# Fitting an antibody to a Rhizobium heme-binding protein

A lysine, flanked by an aspartate and an arginine, marks a charged turn on a heme-binding protein from Rhizobium. That turn, a neighboring strand and loop, and nearby helices formed the target site for an antibody Fv.

Target sequence: MSKTSIVREAFAISLETATRLVSAAIASEERQSIPMSVVVVDAAGQLVHASRMDGATLLSYEVAQRKAWTAAMTGFDTDGVRHFIESDAGSLRSMPHLPGFSVVSGGLPIIVDKRCVGAIGVSGGPAPIDLAVAKVALESL

Starting Fv: VH: EVQLVESGGGLVQPGGSLRLSCAASGFTLSNLNIHWVRQAPGKGLEWVAYIRLYEKSGDYADSVKGRFTISADTSKNTAYLQMNSLRAEDTAVYYCSREALYYSPFWFFAYWGQGTLVTVSS VL: DIQMTQSPSSLSASVGDRVTITCRASQAINNDLAWYQQKPGKAPKLLIYAASSLESGVPSRFSGSGSGTDFTLTISSLQPEDFATYYCQSDSSGITFGQGTKVEIK

The predicted pose of the binder on its target:
């Protein structure tokens, strides 16, 4: 109680796990052979590992990054963030202007023991397929 | 594919002991928590215990605290529930379960074993 | 600790009916609520997480709504395979299940 540590411990997703997530997303049947971008960031929203498949649009990489960033910064999936800001006028008007923000479906936080250690973002197909790919990648862990 | 298989249930007298096993496959226990949930015949679901493998710690429902001990052997990818001082009210199907998903901050249970029956009867 | 109270305790319905089951938390839990389906002799199956999110592979006739203290599971058109017992669950103040709602064939 009387001691205050100058530092605190934090956990971040490993490169090995991020690489496995991206590979699982690309290999997934849920992708339906649609070329996609898959991005994994750490809990601070910084890139850990990503792939842009041949044939995926350049926009898909930018959007996947934003989905991952938003999920990491909020600790919630991008669908959940969208629902929240739609219910709060100040948030709806302000949050989309944050650099790197996206509430398009397909961003998921990576939660271990109730702590966000990173996030995954998938883009390139219809939003429900992007989300399904992100989910199956995390389920492979 | 994620799978959980319980074993070790059976008939035991009050005051007795039993150890349940939960063998996991398709994921590594060291990254996730394993929970035990029980269901008495004709009754609802009751959470029993969990083990937090990274921190090597766990917690228990008040009804079993001091009598049950949860542990794990990560080399065998198996969690255990040691049940001591068993009582008639501990009679139930015991499920092991993995917390829902890596993308939920809440503990919801996406994966369940098929359960193992423990009967505590004279 | 939070108490989770389901209503009704049981109901009878016909194939094609719209079925509504409610779950009430004794204090606010925001969206920290899941719904499970359990058939006799089987383990529970997760249907809805975070109050309204549909789990993978769950038919779209299932939906969840509510926030705070009052939550609803809706089956828009009951199918023969939906006759089961349904449970709500939260981890907000410990892991707590509702007492269950049995949906039976009329």
């Amino acid at each position: 109680m009387s001691k205050t540590s100058i530092v605190r411990e934090a956990f971040a997703i490993s490169l090995e796990t991020a690489t496995r997530l991206v590979s699982a997303a690309i290999a997934s049947e849920e992708r339906q052979s649609i070329p996609m971008s898959v991005v994994v960031v750490d809990a601070a929203g910084q890139l850990v590992h990503a792939s842009r498949m041949d044939g995926a649009t350049l926009l898909s990489y930018e959007v996947a990054q934003r989905k991952a960033w938003t999920a990491a910064m909020t600790g919630f999936d991008t669908d959940g963030v969208r629902h929240f800001i739609e219910s709060d006028a100040g948030s709806l008007r302000s949050m989309p202007h944050l650099p790197g923000f996206s509430v398009v479906s397909g961003g998921l936080p990576i939660i271990v023991d109730k702590r966000c250690v990173g996030a995954i973002g998938v883009s390139g197909g219809p939003a429900p397929i992007d989300l399904a790919v992100a989910k199956v990648a995390l389920e492979s862990l | 594919e994620v799978q959980l298989v319980e074993s070790g249930g059976g008939l035991v007298q009050p005051g007795g002991s039993l150890r349940l096993s939960c063998a996991a496959s398709g994921f590594t226990l060291s990254n996730l928590n394993i929970h035990w949930v029980r269901q008495a015949p004709g009754k609802g679901l009751e959470w029993v215990a969990y083990i937090r493998l990274y921190e090597k710690s766990g917690d228990y429902a008040d009804s079993v605290k001091g009598r049950f001990t949860i542990s794990a052997d990560t080399s065998k990818n198996t969690a255990y529930l040691q049940m001591n001082s068993l009582r008639a009210e501990d009679t139930a199907v015991y499920y092991c379960s993995r917390e829902a998903l890596y993308y939920s901050p809440f503990w919801f249970f996406a994966y369940w074993g098929q359960g193992t029956l423990v009967t505590v009867s004279s | 600790d939070i108490q989770m109270t389901q209503s009704p305790s049981s109901l009878s319905a016909s194939v094609g009916d719209r079925v509504t089951i409610t779950c009430r938390a004794s204090q606010a839990i925001n969206n920290d609520l899941a719904w499970y389906q359990q058939k006799p002799g089987k383990a529970p199956k997760l249907l809805i997480y975070a109050a309204s999110s549909l789990e993978s592979g769950v038919p779209s006739r299932f939906s969840g709504s509510g926030s705070g203290t009052d939550f609803t599971l809706t089956i828009s058109s009951l199918q023969p395979e939906d006759f089961a017992t349904y449970y709500c669950q939260s981890d907000s103040s410990g892991i707590t299940f509702g007492q269950g709602t049995k949906v039976e064939i009329k």

All structures and binding effects here were computed, and none was tested by experiment. Numbering runs sequentially along each chain. Each variant was compared with its parent, the best design up to that point.

At the start, heavy Asn33 and Arg52 engaged target Asp113, heavy Glu55 paired with target Arg115, and light Asp91 paired with target Lys114. Heavy CDR3 lay against target Phe76, Lys114 and Leu138.

## The charged turn and heavy CDR3

The first mutation modeled was light D91S, and it appeared to impair binding. Aspartate had formed a salt bridge with target Lys114, which a short, neutral serine cannot do. The variant had no reliable pose, so the lost charge pairing was only a likely cause.

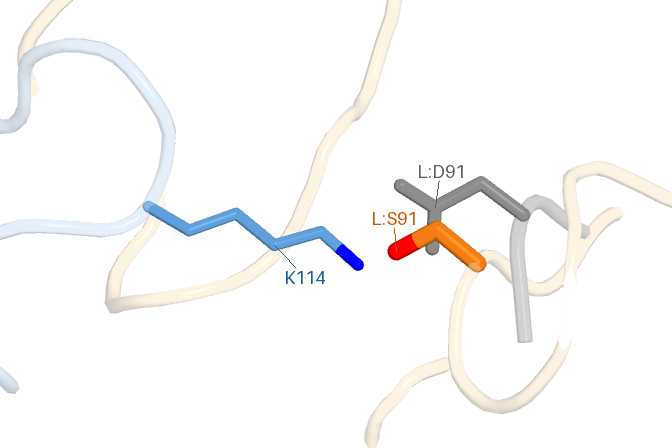
Light D91S is shown by target Lys114, with the old side chain gray, the new one orange and the target blue. Throughout, dashed lines are the polar contacts of just the one model drawn; some don't hold up in repeat predictions, and the text doesn't count them.

The predicted affinity of the variant with heavy T28S, L101K and Y103L came out far behind the parent's. Thr28 and Leu101 had made no stable contact, and Tyr103 had only grazed target Glu139. A lysine may have suited the greasy surface nearby poorly, but with combined mutations and no dependable pose, the cause stayed open.

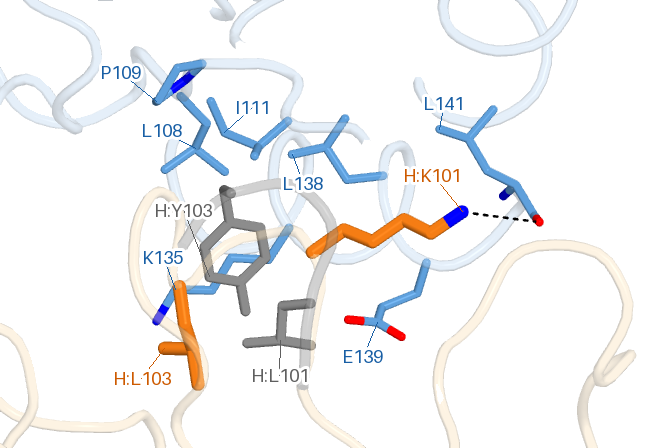
Heavy L101K and Y103L are shown with target Ile111, Leu138, Glu139 and Leu141.

Predicted binding after heavy P105V was worse than the parent's. Proline had rested against target Phe76, and the valine variant could not be placed with confidence. Valine is also nonpolar, so proline's ring shape or its restraint of the backbone may have mattered.

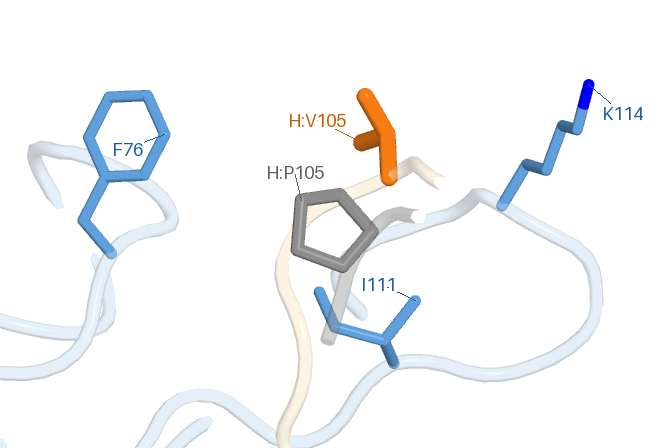
Heavy P105V is shown with target Phe76, Ile111 and Lys114.

Heavy S104G appeared to enhance binding greatly in the model. Serine had brushed target Ile111, and glycine made only light contact with Gly75, Phe76 and Ile111. Elsewhere in the loop, however, heavy Tyr102 gained a hydrogen bond to target Glu139, and heavy Phe106 settled against target Phe76. Glycine's small size and backbone freedom probably let its neighbors fit better. This variant became the parent.

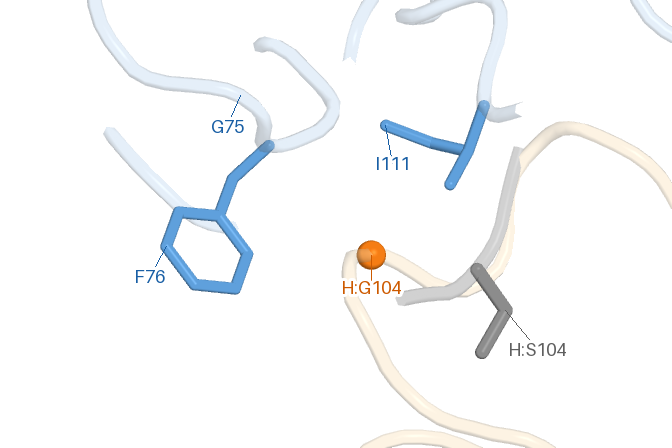
Heavy S104G is shown with target Gly75, Phe76 and Ile111.

With heavy L32V, Y54L and W107L, predicted affinity fell behind. The smaller side chains lost a light touch on target Leu141, packing on Phe11 and packing on Lys114, respectively. Heavy Tyr102 also lost its hydrogen bond. New contacts from heavy Val2, Thr28 and Arg98 to target Glu139 and Leu141 evidently did not compensate, though no single mutation could be blamed.

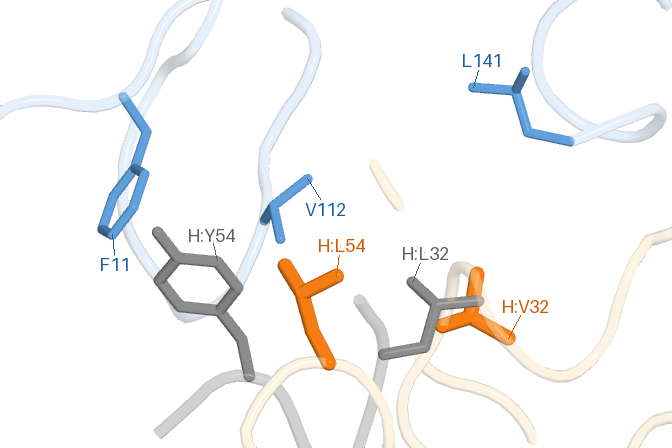
Heavy Y54L and L32V are shown with target Phe11, Val112 and Leu141.

## The C-terminal helix and the Phe76 loop

Binding after light E55D and S56L was predicted to be better than the parent's. The acid at position 55 remained close to the like charge of target Glu139. At position 56, serine had skimmed target Lys135 and Glu139, whereas leucine packed against Ala132 and Lys135. Lysine's hydrocarbon stem offers a nonpolar surface, making leucine a plausible contributor, although it was not tested alone. Both mutations were carried forward.

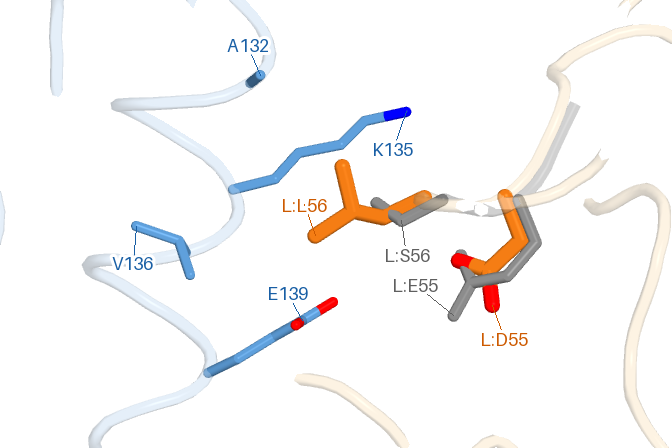
Light S56L and E55D are shown with target Ala132, Lys135, Val136 and Glu139.

The next variant carried heavy P105D, which appeared to impair binding severely. Aspartate still lay against target Phe76, but heavy Phe106 lost that contact and heavy Tyr102 lost its bond to target Glu139. New bonds from heavy Thr28 and Arg98 accompanied the shift. As with valine, removing proline may have unsettled the loop, here with the added burden of a charge beside an aromatic ring.

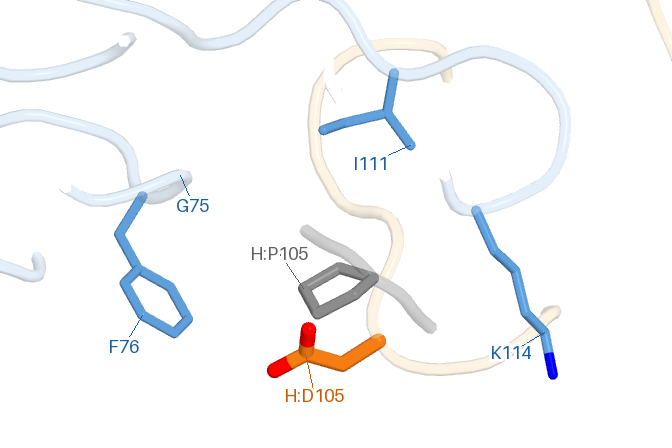
Heavy P105D is shown with target Gly75, Phe76, Ile111 and Lys114.

## The Ile111 strand and the adjoining turn

The variant with heavy N31D and L101F came out about even in predicted affinity. Position 31 grazed target Val112 before and after. In this parent, heavy Leu101 made a backbone-to-backbone hydrogen bond with target Ile111 and packed on Leu141. Phenylalanine kept both and also reached Val112, but the added contact brought no net gain, and the parent stayed.

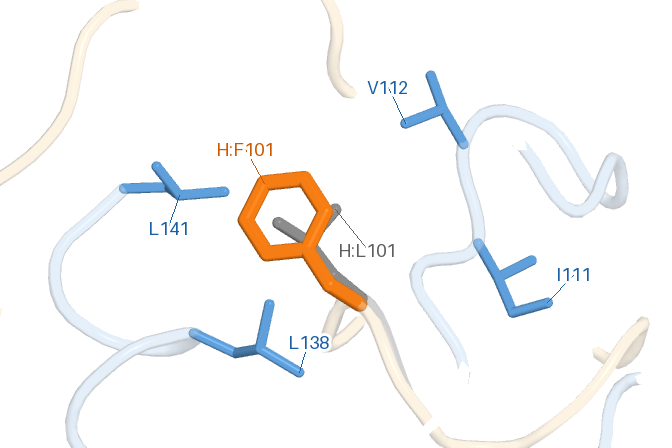
Heavy L101F is shown with target Ile111, Val112, Leu138 and Leu141.

Predicted binding after heavy Y54R and L101F was on par with the parent's. Phenylalanine again added target Val112, while arginine gave up tyrosine's packing on target Phe11. Heavy Arg52 also shed its close approach to the like charge of target Arg115. Either the Phe11 contact mattered little or the changes offset each other. Neither mutation was kept.

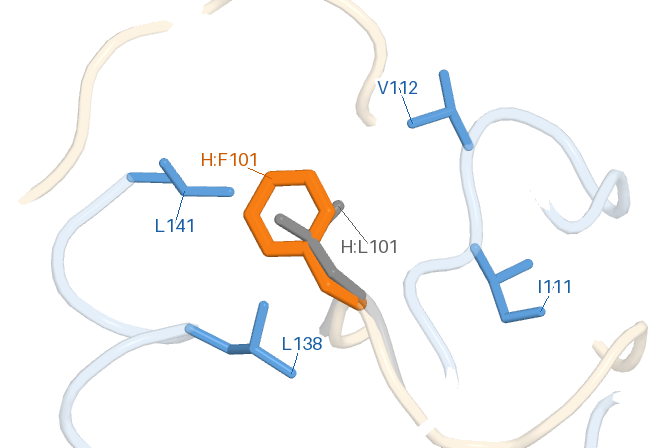
Heavy L101F is shown against target Ile111, Val112, Leu138 and Leu141.

Heavy P105Y and W107N were modeled together and appeared to weaken binding sharply. Tyrosine left target Phe76 for Gly75, Ile111 and Lys114, while asparagine replaced tryptophan's packing on Lys114 with a hydrogen bond. Some contacts formed elsewhere, but heavy Asn33 lost target Asp113, heavy Phe106 lost Phe76, and light Tyr49 lost Asp77. The new contacts seemed to come at the expense of the wider fit.

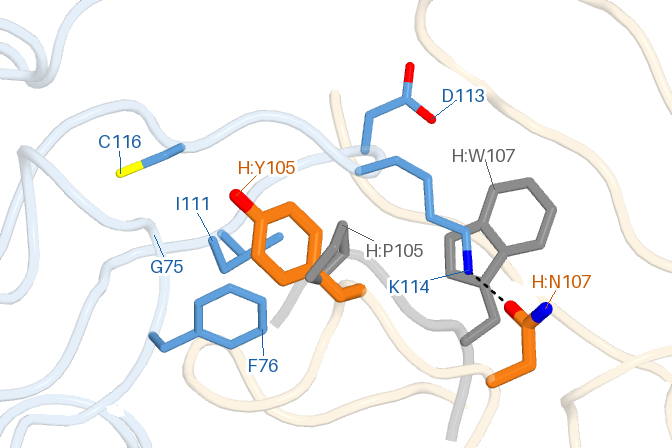
Heavy P105Y and W107N are shown with target Gly75, Phe76, Ile111 and Lys114.

The light D91Y variant came out far behind in predicted affinity, and no trustworthy pose emerged. Like serine, tyrosine removed the charge that paired with target Lys114, and its bulk may have added crowding. Losses with both a small and a large neutral residue suggested that the acid itself mattered.

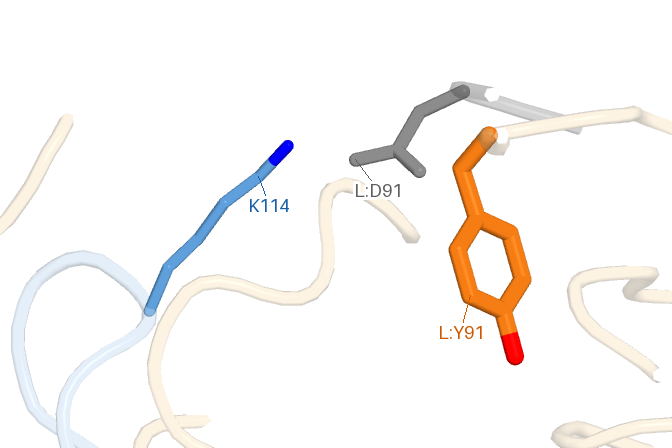
Light D91Y is shown by target Lys114, with the variant laid onto the earlier design's pose.

Predicted binding after heavy S30G, heavy L101F and light D55E was better than the parent's. Heavy position 30 made no stable contact either way. Phe101 kept the backbone bond to target Ile111, packed on Val112, Leu138 and Leu141, and added a backbone hydrogen bond to Glu139. The restored light Glu55 brushed target Lys135 and no longer sat close to Glu139.

Target Glu139 also gained a salt bridge with heavy Arg98 and a hydrogen bond with heavy Tyr111, while heavy Tyr102 switched from hydrogen bonding to packing against it. Since variants containing L101F had twice come out even, the gain could be assigned only to the combination, which became the parent.

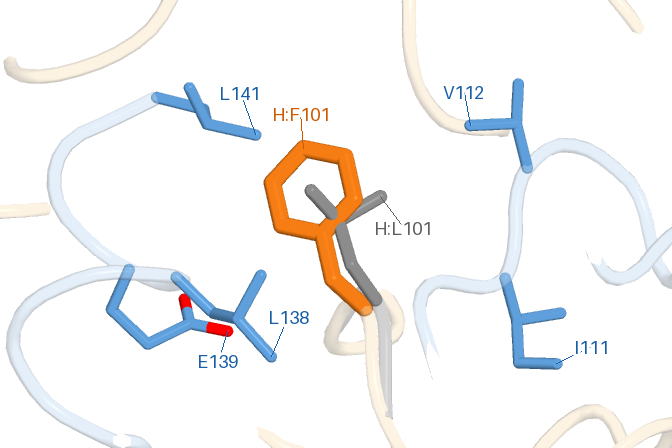
Heavy L101F is shown with target Ile111, Val112, Leu138, Glu139 and Leu141.

Heavy F101S, modeled alone, appeared to impair binding greatly. Serine kept the backbone bond to target Ile111 but lost the packing on Val112, Leu138 and Leu141 and the bond to Glu139. Heavy Arg98 traded its salt bridge with Glu139 for a bond to that residue's backbone, and heavy Tyr102 lost its packing there. The pairing with Ile111 evidently needed the support of a sizable nonpolar side chain.

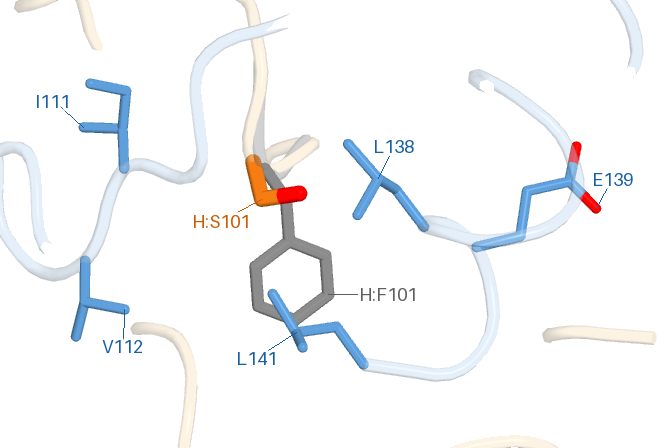
Heavy F101S is shown with target Ile111, Val112, Leu138, Glu139 and Leu141.

The predicted affinity of the heavy N33K variant trailed the parent's. Lysine turned the hydrogen bond with target Asp113 into a salt bridge, but heavy Glu55 lost its bridge to target Arg115, and heavy Phe101 lost its bond to target Glu139. The longer, charged side chain may have disturbed more than it added.

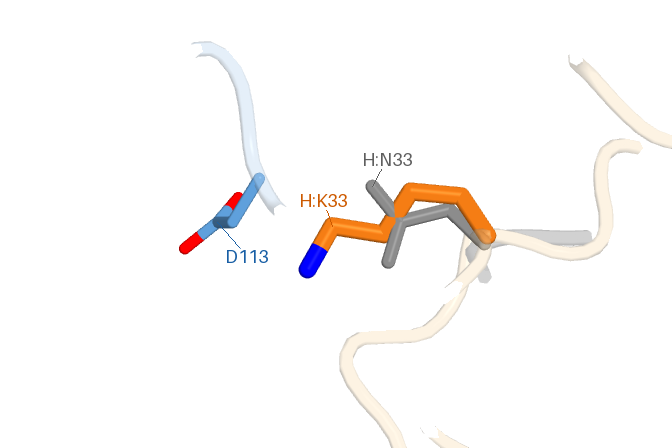
Heavy N33K is shown with target Asp113.

## The Phe76 loop and the surfaces beside it

Predicted binding after heavy G104L and P105D was far worse than the parent's. Glycine and proline had sat by target Phe76, and their replacements gave no reliable pose. P105D had already been costly alone, so any further harm from leucine's bulk could not be separated out.

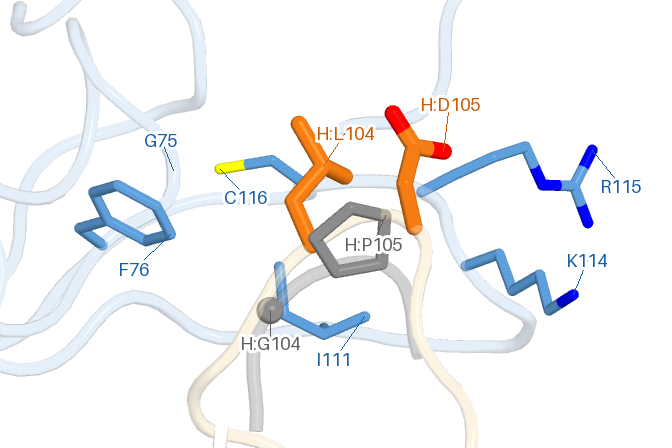
Heavy G104L and P105D are shown with target Gly75, Phe76, Ile111 and Lys114.

Heavy R98K with light Y49F and S53R appeared to reduce binding steeply in the model. Lysine did not keep arginine's salt bridge to target Glu139. Phenylalanine, lacking a hydroxyl, lost tyrosine's hydrogen bonds to target Asp77 and Lys135, along with its packing on Lys135. Light Arg53 replaced serine's hydrogen bond to Asp77 with a salt bridge and reached target Asp79, Gly80 and His83. Heavy-chain contacts shifted too, with those from Asn33 to target Asp113 and from Phe106 to target Phe76 among the losses. Even conservative swaps can remove specific bonds, though each mutation's share here was unknown.

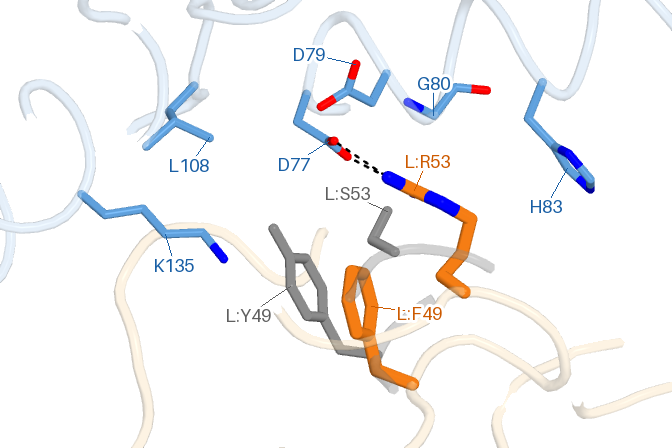
Light S53R and Y49F are shown with target Asp77, Asp79, Gly80, His83 and Lys135.

The variant with heavy F101E and light S52Y came out far behind in predicted affinity. Light Tyr52 kept serine's contact with target His83 and added Gly80. Heavy Glu101 still bonded to target Ile111 and packed on Leu138 and Leu141, but lost Val112 and Glu139. Heavy Arg98 lost its salt bridge to Glu139, and heavy Tyr102 and Tyr111 lost their packing there. An acid in a nonpolar patch beside another acid was the likelier cause, though it was not isolated.

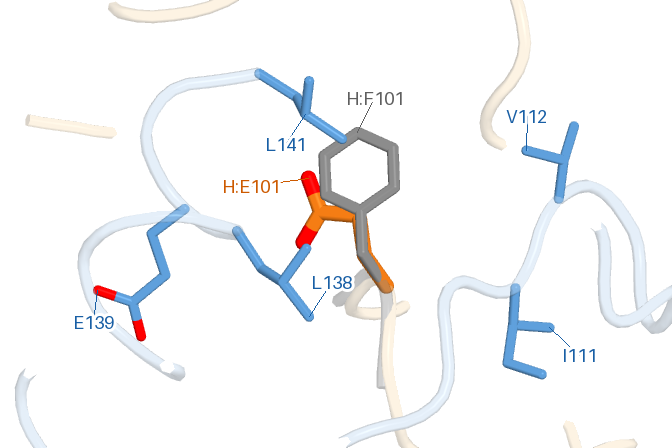
Heavy F101E is shown with target Ile111, Val112, Leu138, Glu139 and Leu141.

## What the target asks of a binder

The best design differed from the start by heavy S30G, L101F and S104G and light S56L. It was predicted to bind far better, with a confidently modeled interface.

Final Fv: VH: EVQLVESGGGLVQPGGSLRLSCAASGFTLGNLNIHWVRQAPGKGLEWVAYIRLYEKSGDYADSVKGRFTISADTSKNTAYLQMNSLRAEDTAVYYCSREAFYYGPFWFFAYWGQGTLVTVSS VL: DIQMTQSPSSLSASVGDRVTITCRASQAINNDLAWYQQKPGKAPKLLIYAASSLELGVPSRFSGSGSGTDFTLTISSLQPEDFATYYCQSDSSGITFGQGTKVEIK

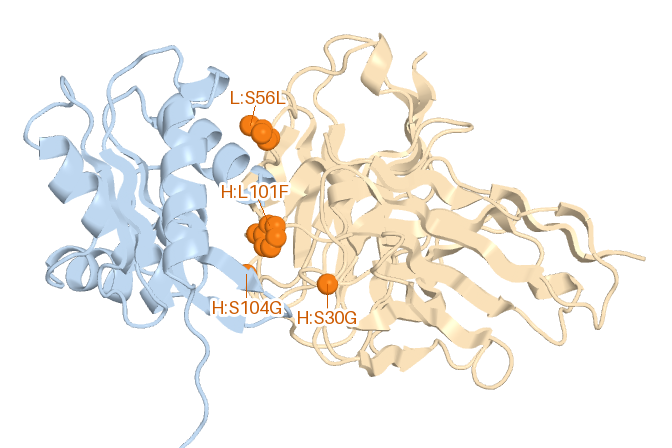
The final complex is shown with the target pale blue, the binder pale orange and the side chains that differ from the start as orange spheres.

The predictions favored a heavy CDR3 that paired its backbone with target Ile111 and placed a large nonpolar side chain at position 101, over target Val112, Leu138 and Leu141. They favored glycine at heavy 104 and proline at 105, with Pro105 and Phe106 against target Phe76.

At the charged turn, they favored an acid at light 91 for target Lys114, and asparagine over lysine at heavy 33 for Asp113. Other contacts of the best model were not tested singly. Heavy Arg52, Glu55 and Trp107 met target Asp113, Arg115 and Lys114, respectively, and heavy Arg98, Tyr102 and Tyr111 surrounded target Glu139. Light Tyr49 bonded to target Asp77 and Lys135, and light Leu56 covered target Ala132 and Lys135.

The predictions disfavored replacing heavy Pro105, neutralizing light Asp91, and putting a small polar or charged residue at heavy 101. New salt bridges and extra packing did not help when established contacts were lost along the way.